Client: The target is an OmpA-like domain-containing protein from Rhodospirillales.

Target sequence: MALNPPKPAVKVPPPPPAQRTAALASRPAPLGALNLGQQFRLGFSSGSAAISDGAATQLDGVAKSMKQNGNLRLQLLAYAGGGSQTPSQARRLSLSRALAVRSQLIEKGIRSTRIDVRALGNKSEAGPPDRVDIIITTR

Starting minibinder: SELERLLAEFRRELESPEEREIVEGLGEYDEEDFYDLAWYLFRRFDEESRLSSKELMEAYDRIREMLAEHLAELRRRAAQ

Predicted structure:
Amino acid sequence: MALNPPKPAVKVPPPPPAQRTAALASRPAPLGALNLGQQFRLGFSSGSAAISDGAATQLDGVAKSMKQNGNLRLQLLAYAGGGSQTPSQARRLSLSRALAVRSQLIEKGIRSTRIDVRALGNKSEAGPPDRVDIIITTR
Amino acid sequence: SELERLLAEFRRELESPEEREIVEGLGEYDEEDFYDLAWYLFRRFDEESRLSSKELMEAYDRIREMLAEHLAELRRRAAQ
Repeated sequence: MALNPPKPAVKVPPPPPAQRTAALASRPAPLGALNLGQQFRLGFSSGSAAISDGAATQLDGVAKSMKQNGNLRLQLLAYAGGGSQTPSQARRLSLSRALAVRSQLIEKGIRSTRIDVRALGNKSEAGPPDRVDIIITTR
Repeated sequence: SELERLLAEFRRELESPEEREIVEGLGEYDEEDFYDLAWYLFRRFDEESRLSSKELMEAYDRIREMLAEHLAELRRRAAQ
């Protein structure tokens, strides 16, 4: 390959370092207050955007904490890397997962302007390939 | 509607000289690259939006189609 590829100016932000996820991979024993930078993971079955009962319970806790602190925002990072999807199918499925999570949070009383979604498809470098990571941020 | 307003803004941005050069510079995209570009451009317009999840999925699909049409046109011109 003699020529360099074109230098795109596309500004796709890199995923946060969810890979360094120590205690965030576990369900917290108590539903504690959310802290800045805290991360939760919601798993999904291959090919599905359906939210499990366990994930819905976690989202109840997240929404309760968000209502207690109006300065918090959420970033939803969605992945769909399991199985035989093409990269295009993976990205569309990851968007469906992020939007399903967003819809539940809206139903639980969280304003949509407090929720940012990213559909990352099969671009997970580590961790479960079929998931949504929830990152706590501020305005 | 808010969805139609955002799509009109996206089309205008896609036709701007700066964004057009970016899209053309990415010319040999696979489908994943189109999705990355669509997410990037959509995010720039959705910051204040209150679109429903259905509307967001529709917007994503329509933005993807606009980009695919642009790439197809470039390929036709190159084949001449």

All structures and binding outcomes here are computed, not measured. Should R50D+L74A be considered a gain-of-binding variant?

Consultant: No, it is predicted to lose binding. Neither it nor the starting design settles into a reliable pose, so contacts cannot explain the loss. The start remains the baseline.

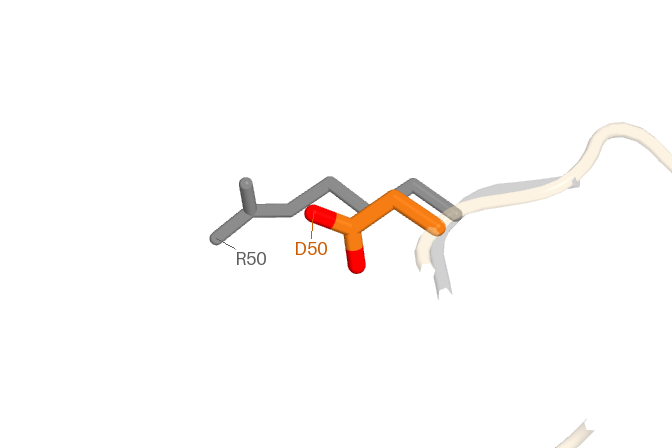
R50D, with no target residue near enough to draw; close-ups show old side chains gray, new ones orange and target residues blue. Only one of the repeated predictions is pictured each time, with dashes for its possible hydrogen bonds; the text follows the consensus of the predictions, so the two can differ.

Client: With Y35S+Y40Q, is binding tightened or loosened?

Consultant: Greatly tightened, by the look of the prediction, and a defined pose appears. Both mutations lie in the binder's third helix. S35 rests against target P87 and S88 and hydrogen-bonds to R91, while Q40 only grazes target V12. A small polar residue may fit where tyrosine cannot, though the mutations' effects are not separated. This becomes the baseline.

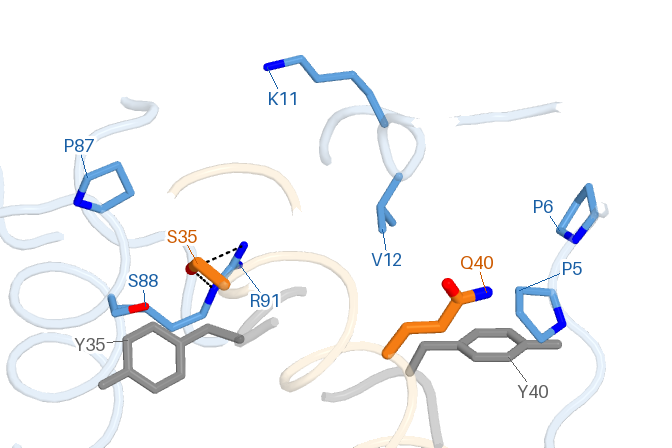
Y35S+Y40Q, with target V12, P87, S88 and R91.

Client: Rate E21A+D36N: helps, hurts, or neutral?

Consultant: It hurts badly in the model. Position 21 makes no lasting contact, but binder D36 forms salt bridges with target R91 and K123. Asparagine keeps only a hydrogen bond to R91, suggesting that this basic patch needs the charge as well as the shape.

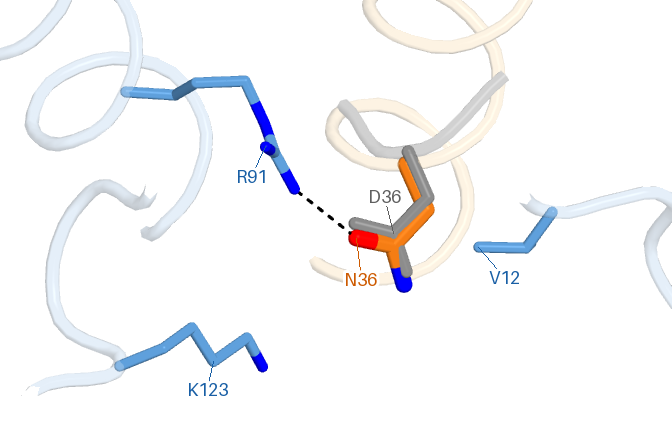
D36N, with target V12, R91 and K123.

Client: Say whether E19F+S35Y raises binding.

Consultant: It doesn't; predicted binding falls. Position 19 stays off the target. The restored tyrosine loses serine's contacts with target P87, S88 and R91, the pose shifts, and binder E31 lets go of S88. New salt bridges from binder D30 and D33 apparently fail to compensate.

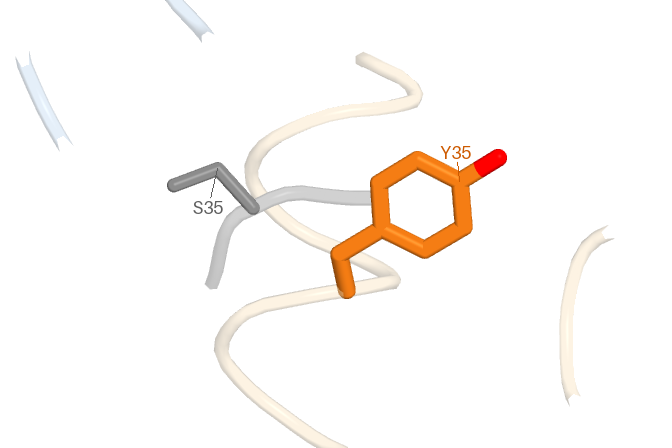
S35Y, with no target residue close enough to show.

Client: Is E31L+S52D a gain-of-binding variant?

Consultant: No, it shows a large predicted loss and no dependable pose. Binder E31 lies against target T86, P87 and S88, hydrogen-bonding to S88's side chain and backbone. Leucine cannot make those bonds. The other mutation, in a loop brushing target R102, may also contribute.

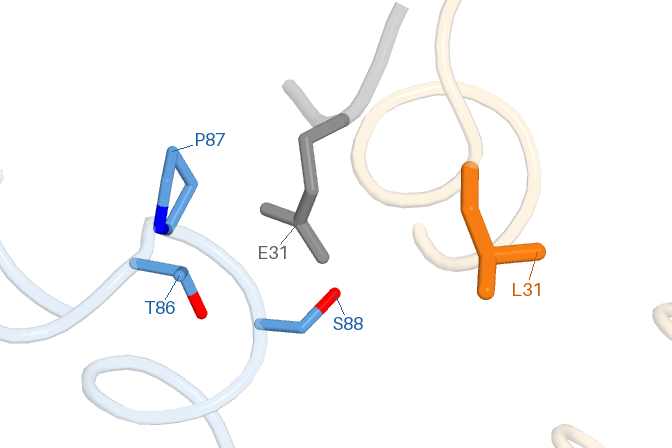
E31L overlaid on the baseline pose, with target T86, P87 and S88.

Client: Does E19I+E31V tighten or loosen binding?

Consultant: It loosens it sharply, going by the prediction, and leaves no clear pose. Binder E19 has no steady contact to lose, so suspicion falls on valine, another nonpolar replacement for the hydrogen-bond acceptor facing target S88.

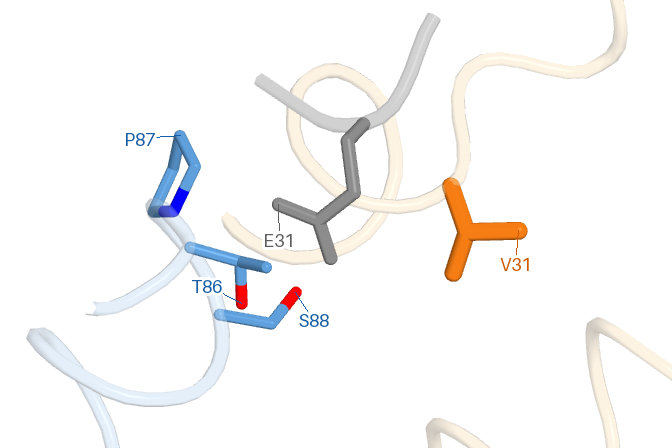
E31V overlaid on the baseline pose, with target T86, P87 and S88.

Client: How would you rate L14M+S52Y?

Consultant: It is predicted to hurt badly, and the pose becomes uncertain. Binder L14, in the first helix, is off the interface, and S52 only skims target R102. Tyrosine may crowd that loop, but such sparse contacts leave the cause open.

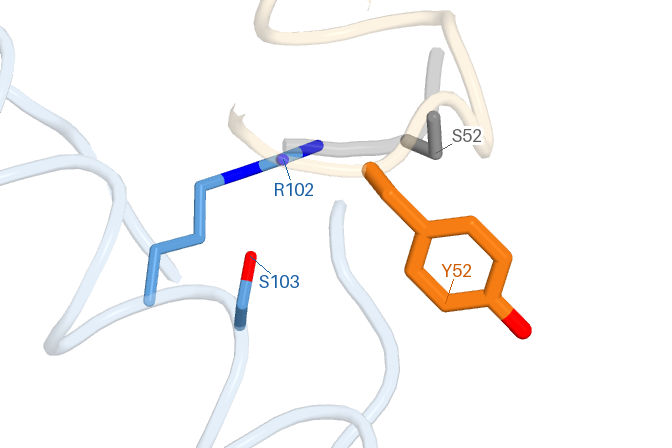
S52Y, with target R102 and S103.

Client: Say whether E31A+D61E raises binding.

Consultant: It doesn't; computed binding drops steeply, with no trustworthy pose. Alanine removes the group that bonds to target S88. In the binder's fourth helix, D61 forms a salt bridge with target R92, and glutamate keeps the charge but lengthens the reach. Either could matter.

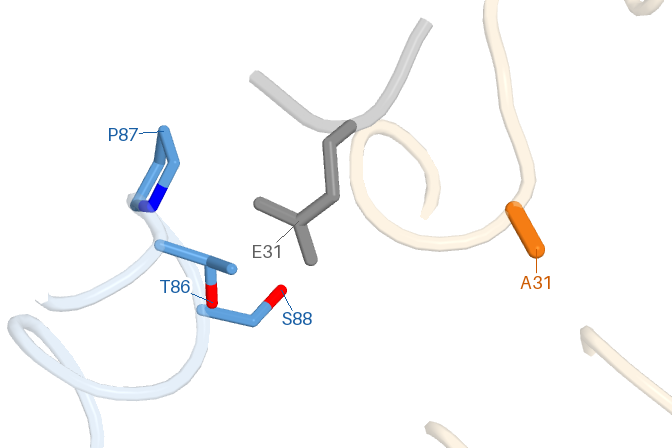
E31A overlaid on the baseline pose, with target T86, P87 and S88.

Client: Should E19R+E31M count as gaining binding?

Consultant: No, the model has it losing heavily. Neither new residue holds on to the target. As the pose shifts, binder S35 loses its hydrogen bond to target R91, and binder R43 its bond to the V117 backbone. Methionine has roughly glutamate's length, so length alone seems insufficient at 31.

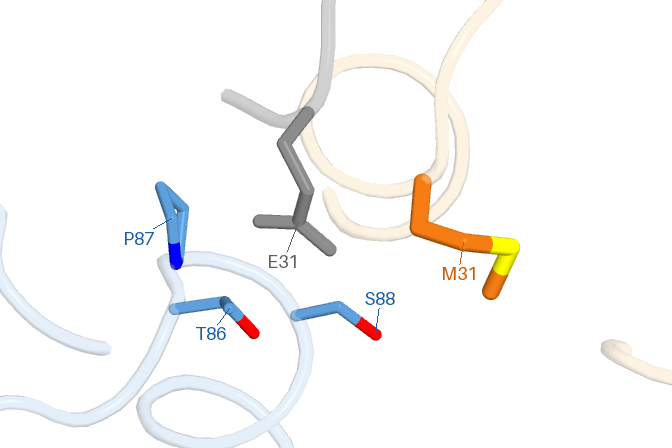
E31M, with target T86, P87 and S88.

Client: With L14E+R50L, is binding tightened or loosened?

Consultant: Loosened, by the look of the model. Binder R50 gives up a glancing contact with target S112, and position 14 touches nothing consistently. The pose moves, and binder R64 takes over from E31 in bonding to target S88. The effect may be indirect, perhaps through the binder's own packing.

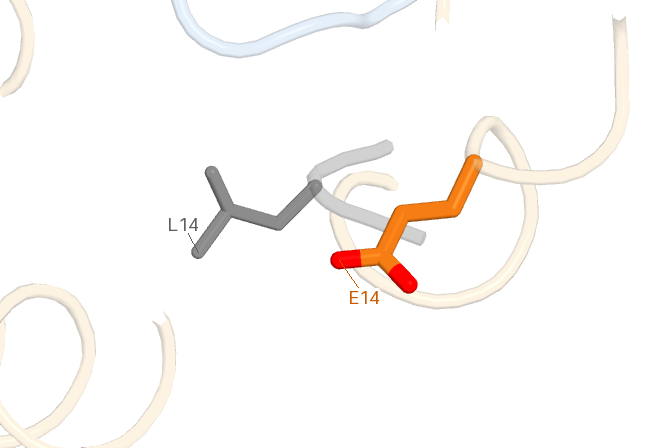
L14E, with no target residue within drawing range.

Client: Rate S35Y+W39D.

Consultant: It hurts severely in the prediction, and no convincing pose remains. Binder W39 spreads across target R91, L95, R118 and A119, a surface that aspartate is too small and polar to cover. Tyrosine also replaces the serine bonded to R91, so the loss cannot be assigned to W39D alone.

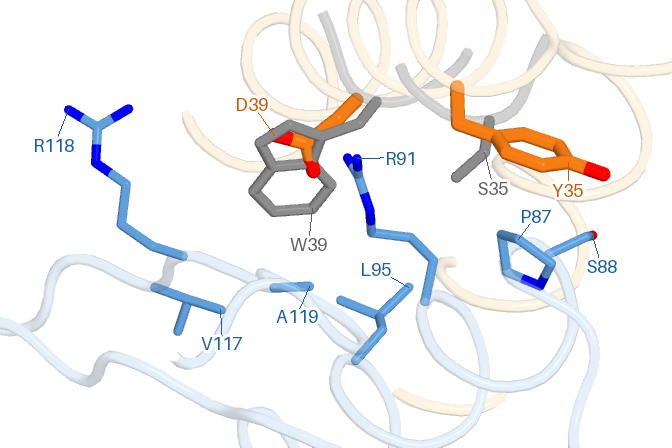
S35Y+W39D, with target P87, S88, R91, L95, R118 and A119.

Client: Does L14E+S35D raise binding?

Consultant: It doesn't; expected binding is far lower. D35 gains a salt bridge with target R91 but loses serine's packing on P87 and S88, and binder E31 and E32 lose contacts there as the pose shifts. L14E still makes no contact, but may share the blame. Pairing charges evidently guarantees nothing.

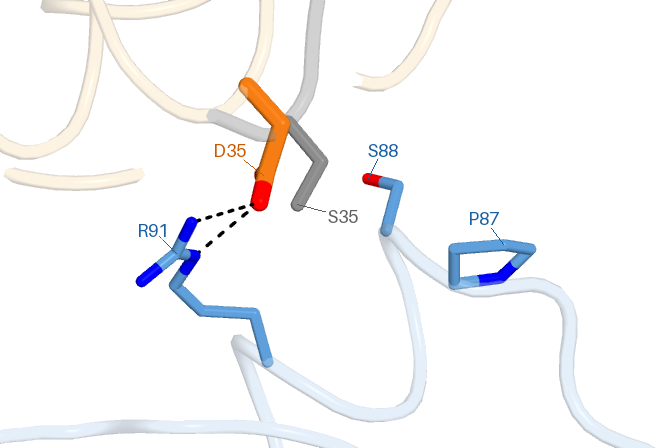
S35D, with target P87, S88 and R91.

Client: Is L26Y+L41E a gain-of-binding variant?

Consultant: No, it carries a large predicted loss. Binder L26 only brushes target K7, and L41 has no stable contact. Y26 now meets target R92, L95 and S96, and E41 hydrogen-bonds to S88, but in a different pose altogether. Charging a probably inward-facing leucine may disturb the binder's fold.

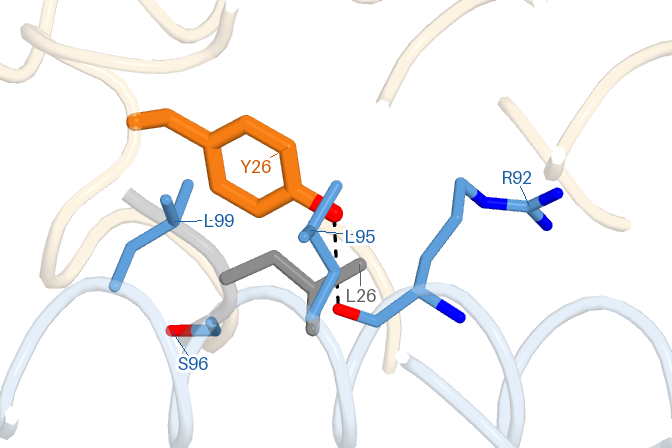
L26Y, with target R92, L95, S96 and L99.

Client: Is binding tightened or loosened with F10I+E19Y?

Consultant: Tightened, according to the prediction. Neither position, in the binder's first and second helices, touches the target steadily before or after. The pose shifts: binder R64 bonds to target S88 while E31 releases it, and binder R43 loses its bond to target V117. A similar exchange at S88 accompanies the loss with L14E+R50L, so contacts don't explain this gain. Both mutations join the baseline.

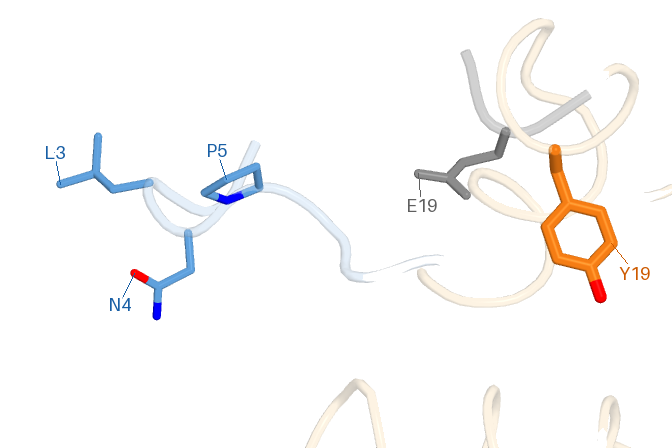
E19Y, with target L3, N4 and P5.

Client: Rate S35Y+Q40Y: helps, hurts, or neutral?

Consultant: It hurts greatly in the model. Restoring both starting tyrosines leaves the pose unresolved again. Binder Q40 has no steady contact in this baseline, whereas S35 bonds to target R91 through both backbone and side chain. Every variant restoring Y35 fares worse, which suggests that the site is too tight for a ring.

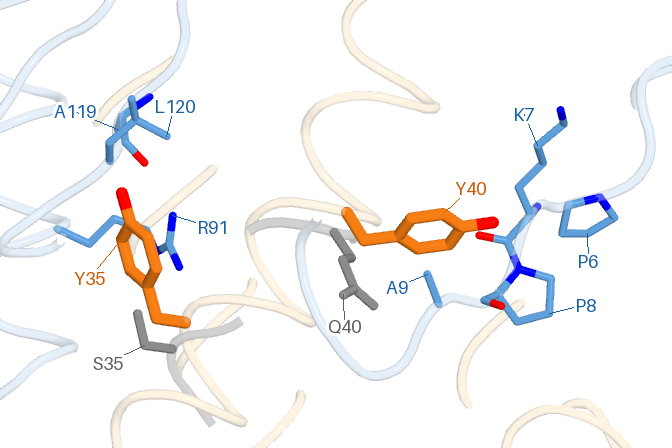
S35Y+Q40Y overlaid on the baseline pose, with target P6, K7, R91 and A119.

Client: Say whether F34L+R43M raises binding.

Consultant: It doesn't; it lowers modelled binding sharply and shifts the pose. Binder R43 forms a salt bridge with target D116, despite the nearby positive R118. Methionine merely grazes V117 and R118, while F34L loses a light touch on target S88. The missing salt bridge is the likelier cause.

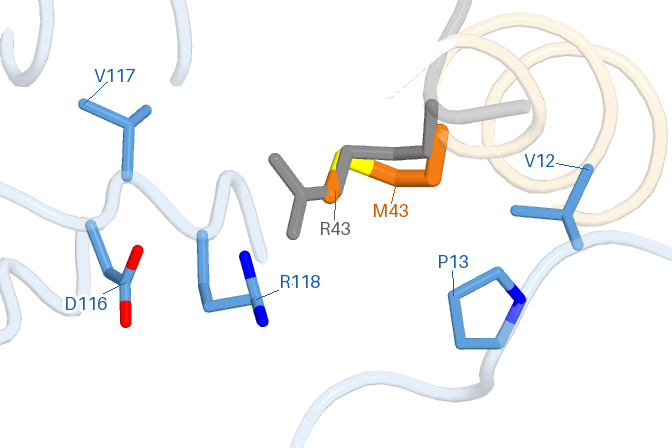
R43M, with target D116, V117 and R118.

Client: Should E32W+R44W be considered a gain-of-binding variant?

Consultant: No, it is predicted to lose a great deal, with no reliable pose. Binder E32 packs against target P87 and pairs with K123, while R44 has no lasting contact. Tryptophan at 32 removes the charge and adds bulk, probably a poor match for that lysine.

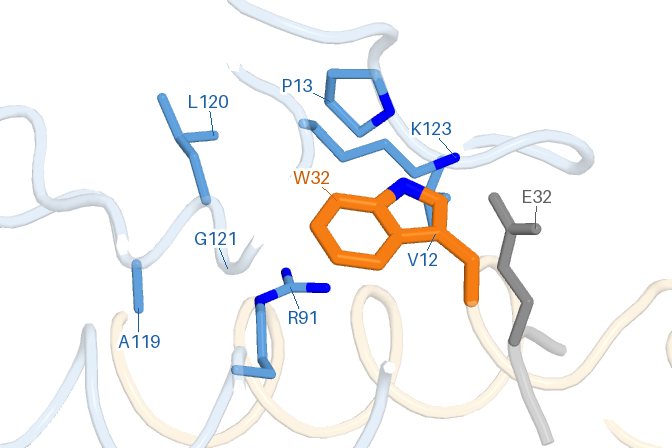
E32W, with target R91, A119, L120 and K123.

Client: With I22Y+E31D, is binding tightened or loosened?

Consultant: Tightened, by the look of the prediction. In the binder's second helix, Y22 packs on target P6, where isoleucine makes no steady contact. E31 in this baseline only rests on target T86 and P87; the shorter D31 hydrogen-bonds to T86, S88 and the S88 backbone, although binder S35 loses touch with P87. Aspartate seems to place the carboxylate better, but either mutation could supply the gain. Both are kept.

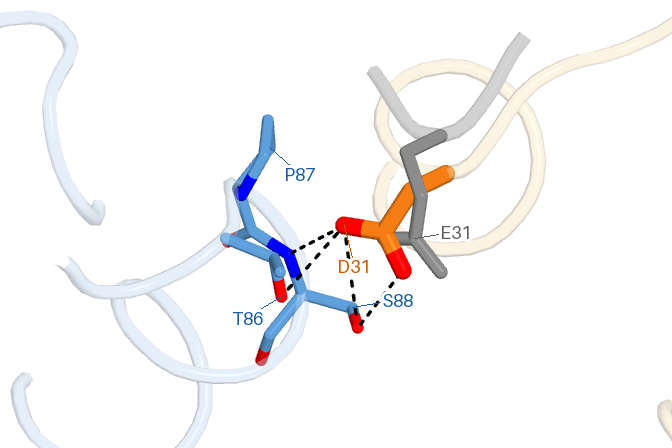
E31D, with target T86, P87 and S88.

Client: Which design is best overall?

Consultant: That last variant, which carries F10I+E19Y+I22Y+E31D+Y35S+Y40Q. It has a confident modelled interface and far better predicted binding than the start.

Final sequence: SELERLLAEIRRELESPEYREYVEGLGEYDDEDFSDLAWQLFRRFDEESRLSSKELMEAYDRIREMLAEHLAELRRRAAQ

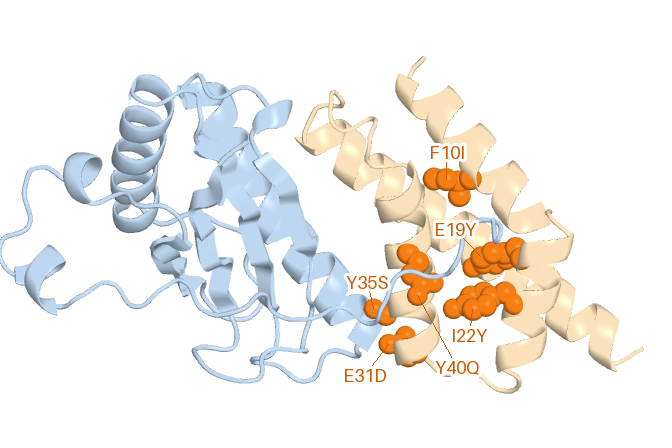
The final complex, with the target pale blue, the binder pale orange and side chains that differ from the start as orange spheres.

Client: What does this target want from a binder?

Consultant: The predictions favor a polar anchor on the binder's third helix: a short carboxylate at 31 for target T86 and S88, a small neutral serine at 35 for S88 and R91, and acids at 32 and 36 for the basic patch of K123 and R91. Further along, they favor a broad aromatic at 39 over target R91, R118 and A119, and a positive charge at 43 for D116.

In the final model, binder F42, L56, M57 and Y60 provide hydrophobic cover around target L95 and L99, the loop backbone at 49 and 51 bonds to target R102, and binder D61 pairs with target R92. Binder Y22 adds a ring against target P6. Most of these supporting positions go unvaried, so their preferences are less certain.

The predictions argue against nonpolar residues at 31, tyrosine or aspartate at 35, stripping the charges at 32, 36 or 43, and aspartate at 39. Since mutations always come in pairs, each of these preferences remains an inference.